Scientist: The target is a bacterial PH domain-containing protein: MHITKVRARDVRRDKHADRVSGVLLLETESGQISLNVTAPAKEASDDALWLDALRQLRRLPEFRRDVTRITLAASALDGMCAEA

The starting antibody Fv, numbered sequentially along each chain (H: heavy, L: light; target residues go unprefixed), is: VH: QVQLQESGPGLVKPSETLSLTCTVSGGSVNSSYYEWGWIRQPPGKGLEWIGSIYLGESTSYNPSLKSRVTISVDTSKNQFSLKMNSMTAADTAVYYCARLALVLDPETKDVLGDYFDYWGQGTLVTVSS VL: QSALTQPPSVSGAPGQRVAISCTGSSANIGAGEPVHWYQQLPRTAPKLLIYGGNNRPSGVPDRFSGSQSGTSASLVITGLQPEDEADYFCQSFDFSTASQVFGTGTKVTVL

This is the structural model for those sequences.
């Protein structure tokens, strides 16, 4: 899987405190993937949200059946939260 | 300095449940950058990953052990724990807690590592009547 | 469960070079997953030695190096010292089981 761009939408703080959540839209060579992501509010950053998405991707059933490397284009994470 | 310390009984009877706790100091168990894992080593043998927990909720378990393992976090005490049911003599081992780091290359954002950077001292658990 | 395969033992004289192989599969090393190495001195916990193929944590001598290609990885110790006598384990992530997997372990003996 090669990811050319990552964008975030609906990024907001959870009302129960200490969590930020949102949706990451991943542009790939075969289409777009949407993942719900979360991070502790005190550590919330683009990298923290991306790490949560990455952990989910590494456990997807399609990766377990047809193992492929996850790679990012240069600047794929740049401006990830700019449209929020 | 992050430090991890295992605590729990060193002797467990066959068929009983092992319960171990790892106390973390110098860092928080509630972190996006780290998972908290258990690894065991039978005497004179290799290392076996038991499982890990992320953000106090998201668990991953070794498939061969999954049916009898539970890992949990107590954020108020900055601890994480292992419960392993139905212990047998084959489960006699040194049990380690360890921190698992998922690390990105700061420039490329590729995965550099998914590795255990801090380990506890280990605790021997013997399963014997 | 799958383990990464390592030779049971290797040996060398002080000052010599030894190499430890770590062989996996297309579901782990062959999928491009980084290989990490641990040193376990007698009666101690494992310690991270090499990560991400060839990165050394602070305090690890530059005589330790690693590489990986295809489905295999290698740890090289140059200028072998008596204190290098230990067990060495490789580790990677396995996509087929969604598991952290360790190598079978290699005992290094300094002659």
């Amino acid at each position: 899987m090669h990811i050319t761009k990552v964008r975030a939408r609906d990024v907001r703080r959870d009302k129960h405190a200490d969590r930020v959540s949102g949706v990451l839209l991943l542009e790939t060579e075969s289409g777009q993937i949407s993942l719900n992501v979360t991070a502790p509010a005190k550590e919330a950053s683009d990298d923290a949200l991306w790490l949560d998405a990455l952990r989910q991707l590494r456990r997807l059933p399609e990766f377990r059946r047809d193992v492929t490397r996850i790679t990012l284009a240069a600047s794929a994470l740049d401006g990830m939260c700019a449209e929020a | 300095q992050v430090q991890l310390q295992e605590s729990g009984p060193g002797l467990v009877k066959p068929s009983e449940t092992l319960s171990l706790t790892c106390t973390v100091s110098g860092g928080s168990v509630n972190s996006s950058y780290y998972e908290w894992g258990w690894i065991r080593q039978p005497p004179g043998k290799g290392l076996e990953w038991i499982g890990s927990i992320y953000l106090g909720e998201s668990t991953s378990y070794n498939p061969s052990l999954k049916s009898r393992v539970t890992i949990s976090v107590d954020t108020s005490k900055n601890q994480f724990s292992l419960k392993m049911n139905s212990m047998t003599a084959a489960d006699t081992a040194v049990y380690y807690c360890a921190r698992l780091a998922l690390v990105l290359d700061p420039e490329t954002k590729d995965v550099l590592g998914d590795y255990f950077d801090y380990w506890g001292q280990g605790t021997l658990v013997t399963v014997s009547s | 469960q799958s383990a990464l395969t390592q030779p049971p033992s290797v040996s060398g004289a002080p000052g010599q070079r030894v190499a430890i192989s770590c062989t996996g599969s297309s579901a782990n090393i062959g999928a491009g997953e980084p290989v990490h190495w641990y040193q376990q001195l007698p009666r101690t916990a494992p310690k991270l030695l090499i990560y991400g193929g060839n990165n050394r944590p602070s305090g690890v001598p530059d005589r330790f190096s690693g590489s990986q290609s295809g489905t295999s990885a290698s740890l090289v110790i140059t200028g072998l010292q008596p204190e290098d006598e230990a067990d060495y384990f490789c580790q990677s992530f396995d996509f087929s089981t969604a598991s952290q997997v360790f190598g079978t372990g290699t005992k290094v003996t300094v002659l």

All structures and binding outcomes here come from computer models, not measurements.

What does H:Y33F/H:E35L do?

Colleague: Predicted binding is greatly reduced, so the starting design stays the reference. In it, H:Tyr33 lies against Glu43 and Leu51 and hydrogen-bonds to Ser45, while H:Glu35 forms a salt bridge with Arg55. The variant lacks both the hydroxyl and the charge, and cannot be placed reliably on the target. Either loss could be responsible.

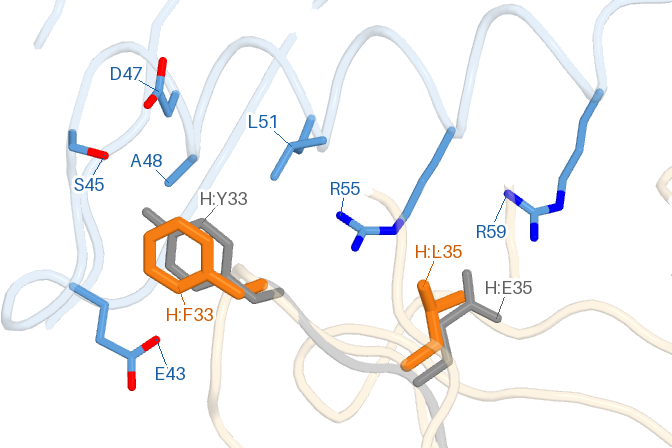
H:Y33F/H:E35L near Glu43, Ser45, Leu51 and Arg55, with old side chains gray, new ones orange and target residues blue. Throughout, dashed lines are the polar contacts of just the one model drawn; some don't hold up in repeat predictions, and the text doesn't count them.

Scientist: And L:S26D, in CDR-L1?

Colleague: It leaves predicted binding unchanged. Serine and aspartate both just graze Val67, so the added charge probably finds no partner.

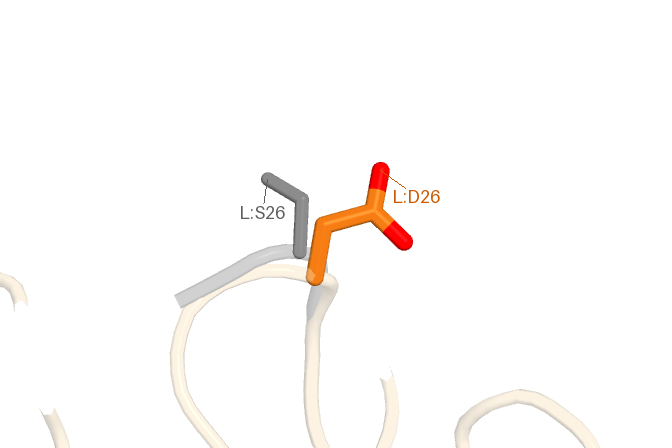
L:S26D, with no target residue near enough to draw.

Scientist: What about H:S32N/L:A31E?

Colleague: Predicted binding holds level. H:Asn32 keeps the serine's backbone hydrogen bonds to Glu43 and Arg55, and adds contact with Ala39 and a bond to the Ala48 backbone. L:Glu31 still meets Val67, and also reaches Thr68 and the Arg69 backbone. Burying polar groups costs them their water, which may cancel the gains.

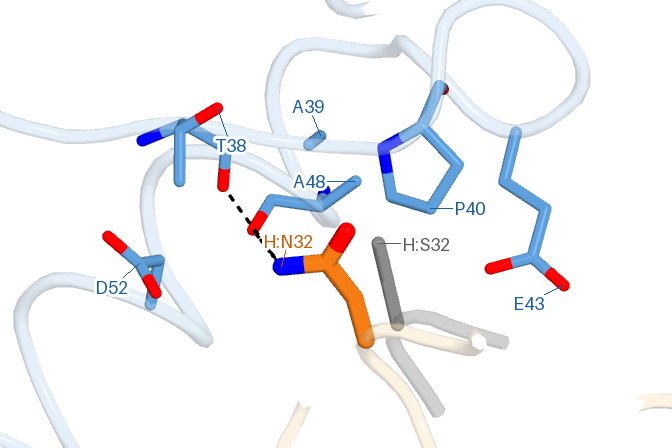
H:S32N beside Ala39, Glu43 and Ala48.

Scientist: Suppose we make H:Y54R, in CDR-H2.

Colleague: That reduces predicted binding. The tyrosine rests against Arg55. Arginine does too, and gains a salt bridge to Asp52, but brings two positive charges together. Repulsion may outweigh the new pairing, and H:Ser32 also loses its backbone bond to Arg55.

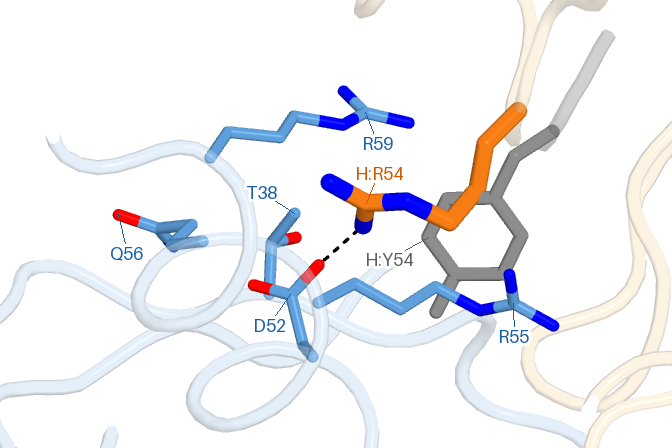
H:Y54R with Asp52 and Arg55.

Scientist: How does H:L55W/H:E57R fare?

Colleague: Predicted binding is essentially unchanged. H:Trp55 covers Arg19 and Pro40 as the leucine does, adding Ala39 but losing a backbone bond to Arg19. The charge reversal at H:57 swaps a salt bridge with Arg19 for one with Asp52, plus contacts with Thr38 and the Asn36 backbone. It looks like an even trade, and the reference stands.

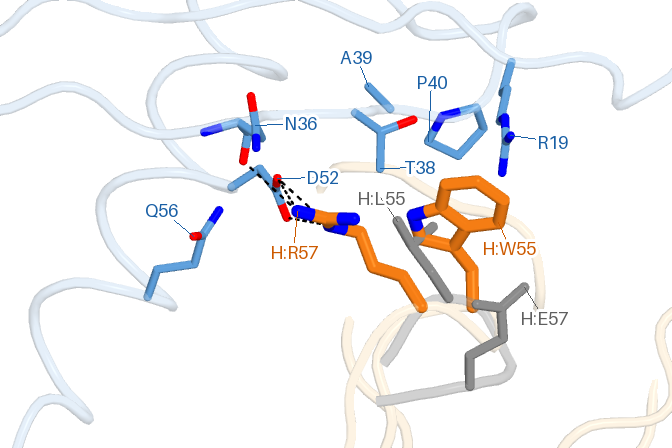
H:L55W/H:E57R among Arg19, Thr38, Pro40 and Asp52.

Scientist: What happens with H:D114E, in CDR-H3?

Colleague: Predicted binding improves, and this becomes the reference. Aspartate pairs with Arg58 alone. Glutamate, one methylene longer, lies along Arg58 and forms salt bridges with both it and Arg59. That reach plausibly explains the gain, even though H:Ser60 loses its hydrogen bond to Arg59.

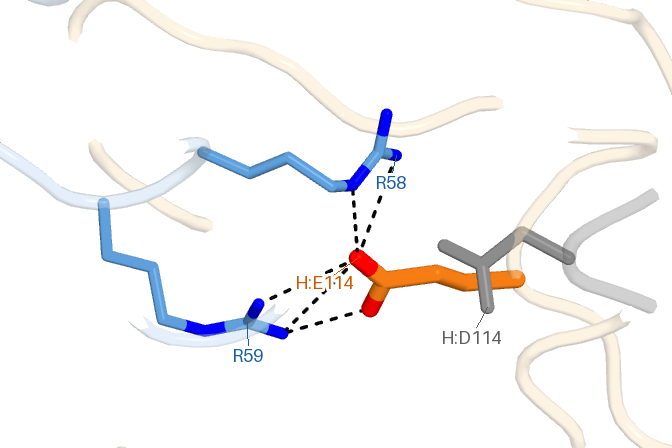
H:D114E next to Arg58 and Arg59.

Scientist: And L:E33T/L:F95W on top of that?

Colleague: Here predicted binding is reduced. L:Glu33 has a salt bridge with Arg58, whereas threonine only brushes Thr68. In CDR-L3, L:Phe95 sits against Arg58 and Val67, but the bulkier tryptophan contacts Arg64 and Arg65 instead. Both mutations give up Arg58, a likely cost that cannot be assigned to either alone.

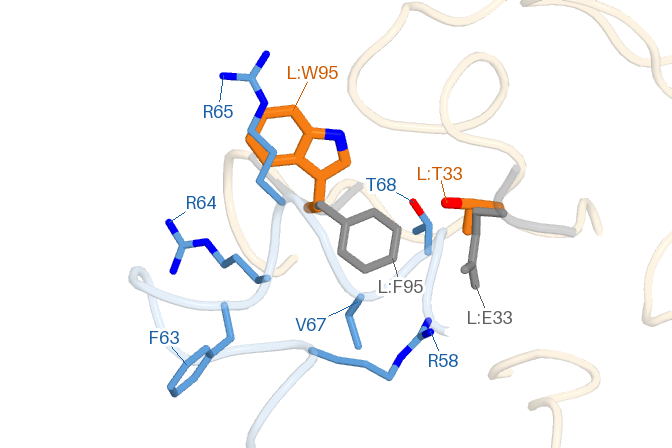
L:E33T/L:F95W around Arg58, Arg64, Arg65 and Val67.

Scientist: What about H:N30D, in CDR-H1?

Colleague: No real change in predicted binding. The asparagine touches Pro40, while aspartate pairs with Arg19. Meanwhile H:Glu57 and the H:Leu55 backbone lose their bonds to Arg19, so the arginine seems merely to switch partners.

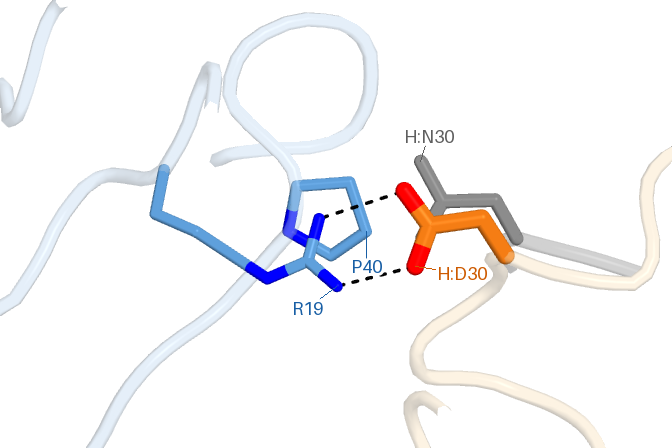
H:N30D near Arg19 and Pro40.

Scientist: How about H:S32A/L:F95L?

Colleague: The pair improves predicted binding and is carried forward. H:Ala32 keeps the backbone bonds to Glu43 and Arg55, which need no side-chain hydroxyl, and nestles against Pro40 and Glu43 as well as Ala48. L:Leu95 gives up Arg58 but keeps Val67, a natural partner for an aliphatic group. H:Tyr54 also gains a hydrogen bond to the Thr38 backbone. Smaller nonpolar side chains may seat the loops better, though the mutations' separate shares are unknown.

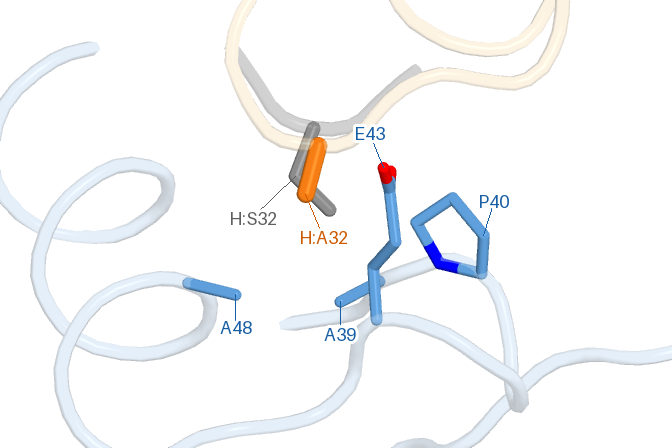
H:S32A amid Pro40, Glu43 and Ala48.

Scientist: What comes of H:L55F/L:S96Q?

Colleague: Predicted binding stays where it is. H:Phe55 keeps the leucine's contacts with Arg19, Ala39 and Pro40, but loses Thr38 and the backbone bond to Arg19. As with tryptophan, extra bulk shows no evident benefit. At L:96, both residues merely skim Arg64.

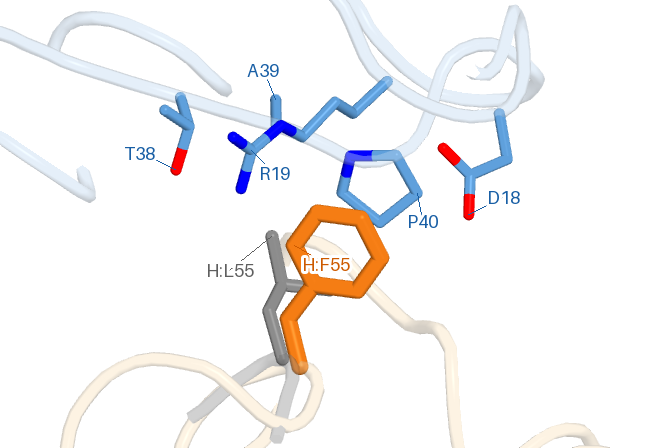
H:L55F against Arg19, Ala39 and Pro40.

Scientist: And L:N55Y, in CDR-L2?

Colleague: This too leaves predicted binding unchanged. Neither asparagine nor tyrosine makes lasting contact with the target, so the ring probably has nothing to hold.

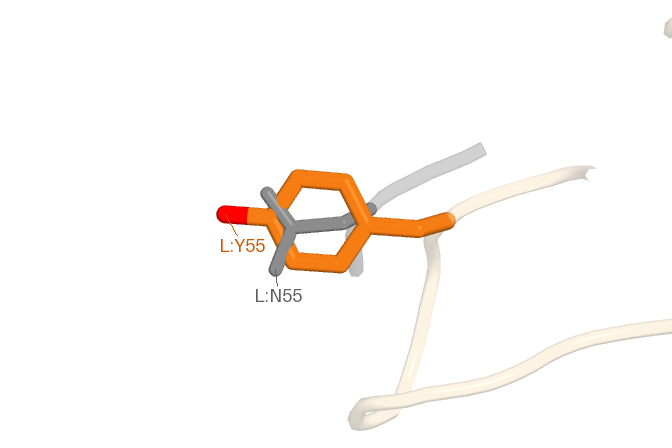
L:N55Y, with no target residue within drawing range.

Scientist: What does H:G56V/H:S60N do?

Colleague: Predicted binding is improved, making this the reference. H:Gly56 has no consistent contact, and valine only just reaches Arg19. H:Asn60 leans against Arg59, where the serine makes a hydrogen bond. Elsewhere, H:Tyr33 gains Ala48, L:Leu95 gains Thr68, and L:Glu33 forms a salt bridge with Arg69. The local contacts explain little, so a subtle shift in overall fit may be responsible.

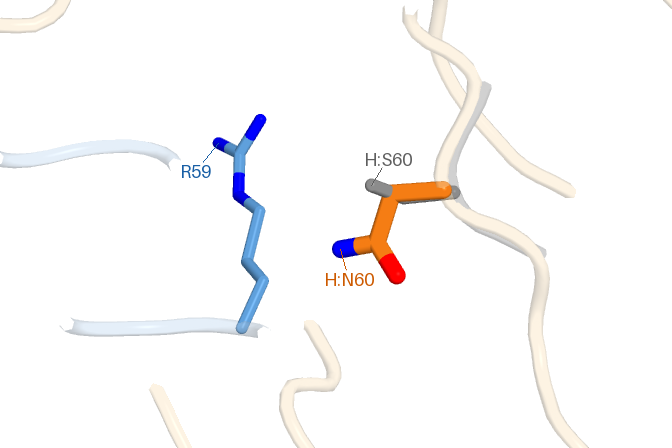
H:S60N beside Arg59.

Scientist: Does H:L102V matter?

Colleague: Predicted binding is about the same, and the leucine stays. Both residues contact Leu51, suggesting that either hydrophobic side chain serves. H:Leu104 loses Leu51 and H:Glu114 loses its bridge to Arg59 without a net penalty, a caution against resting too much on one contact.

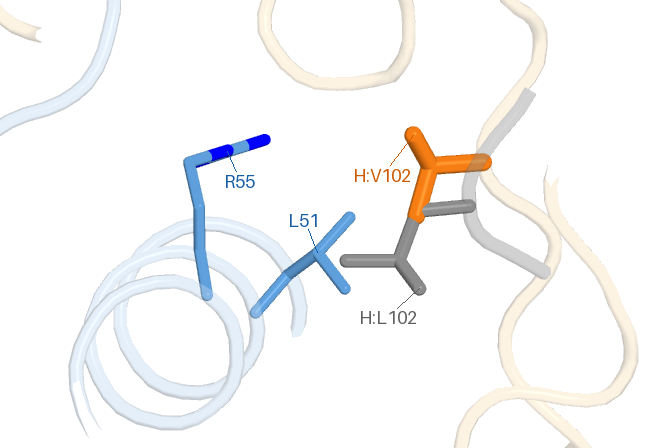
H:L102V with Leu51 and Arg55.

Scientist: What about H:Y54S/L:L95E?

Colleague: Together they reduce predicted binding. H:Ser54 still touches Arg55 but loses the tyrosine's contact with Asp52 and its bond to the Thr38 backbone. L:Glu95 gains a backbone bond to Arg64, but loses Thr68 and puts a charge against nonpolar Val67 without forming a salt bridge. Either could hurt.

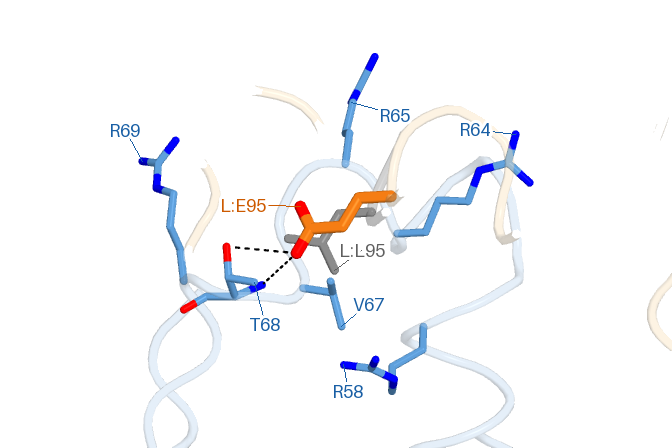
L:L95E near Arg64, Val67 and Thr68.

Scientist: And H:A32S/H:E114D?

Colleague: Predicted binding is reduced by restoring these starting residues. H:Ser32 keeps the backbone bonds but trades packing on Pro40 and Glu43 for Ala48, and H:Asp114 reaches Arg58 but not Arg59. This agrees with the earlier gain from glutamate, without isolating the alanine's contribution.

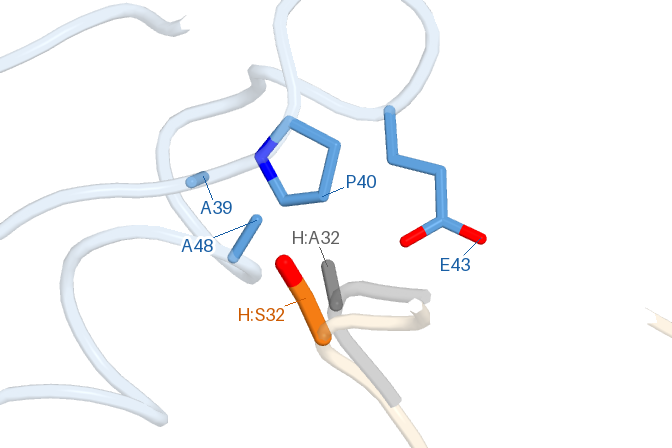
H:A32S beside Pro40, Glu43 and Ala48.

Scientist: Which design comes out best overall?

Colleague: The one carrying H:S32A/H:G56V/H:S60N/H:D114E/L:F95L. Its predicted binding is greatly improved over the start, and its interface is modelled with confidence: VH: QVQLQESGPGLVKPSETLSLTCTVSGGSVNSAYYEWGWIRQPPGKGLEWIGSIYLVESTNYNPSLKSRVTISVDTSKNQFSLKMNSMTAADTAVYYCARLALVLDPETKDVLGEYFDYWGQGTLVTVSS VL: QSALTQPPSVSGAPGQRVAISCTGSSANIGAGEPVHWYQQLPRTAPKLLIYGGNNRPSGVPDRFSGSQSGTSASLVITGLQPEDEADYFCQSFDLSTASQVFGTGTKVTVL

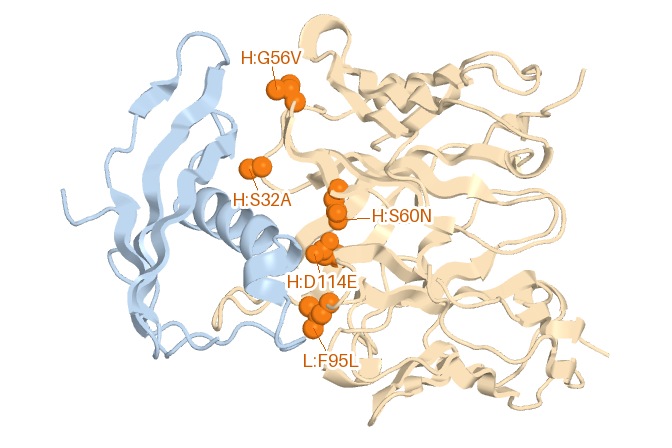
The final complex, with the target pale blue, the binder pale orange and changed side chains as orange spheres.

Scientist: So what does this target want from a binder?

Colleague: The predictions favor acidic side chains that can reach its arginines: H:Glu35 for Arg55 and Arg59, H:Glu114 for Arg58 and Arg59, and L:Glu33 for Arg58 and Arg69. Further salt bridges join H:Glu57 to Arg19 and H:Lys109 to Asp47.

Nonpolar side chains cover the rest: H:Leu102, H:Leu104 and H:Val111 on the helical patch of Trp50, Leu51 and Leu54, H:Leu55 on Pro40, and L:Leu95 on Val67. The best design also has a small residue at H:32, and tyrosines at H:33 and H:54 that both pack and hydrogen-bond.

The predictions argue against placing a positive charge beside Arg55, shortening H:Glu114, or stripping the polar groups from H:33 and H:35 together. Tryptophan and glutamate at L:95 are suspect, though each appears only alongside another mutation. Changes at the fringe, or ones that simply exchange salt-bridge partners, are expected to bring little.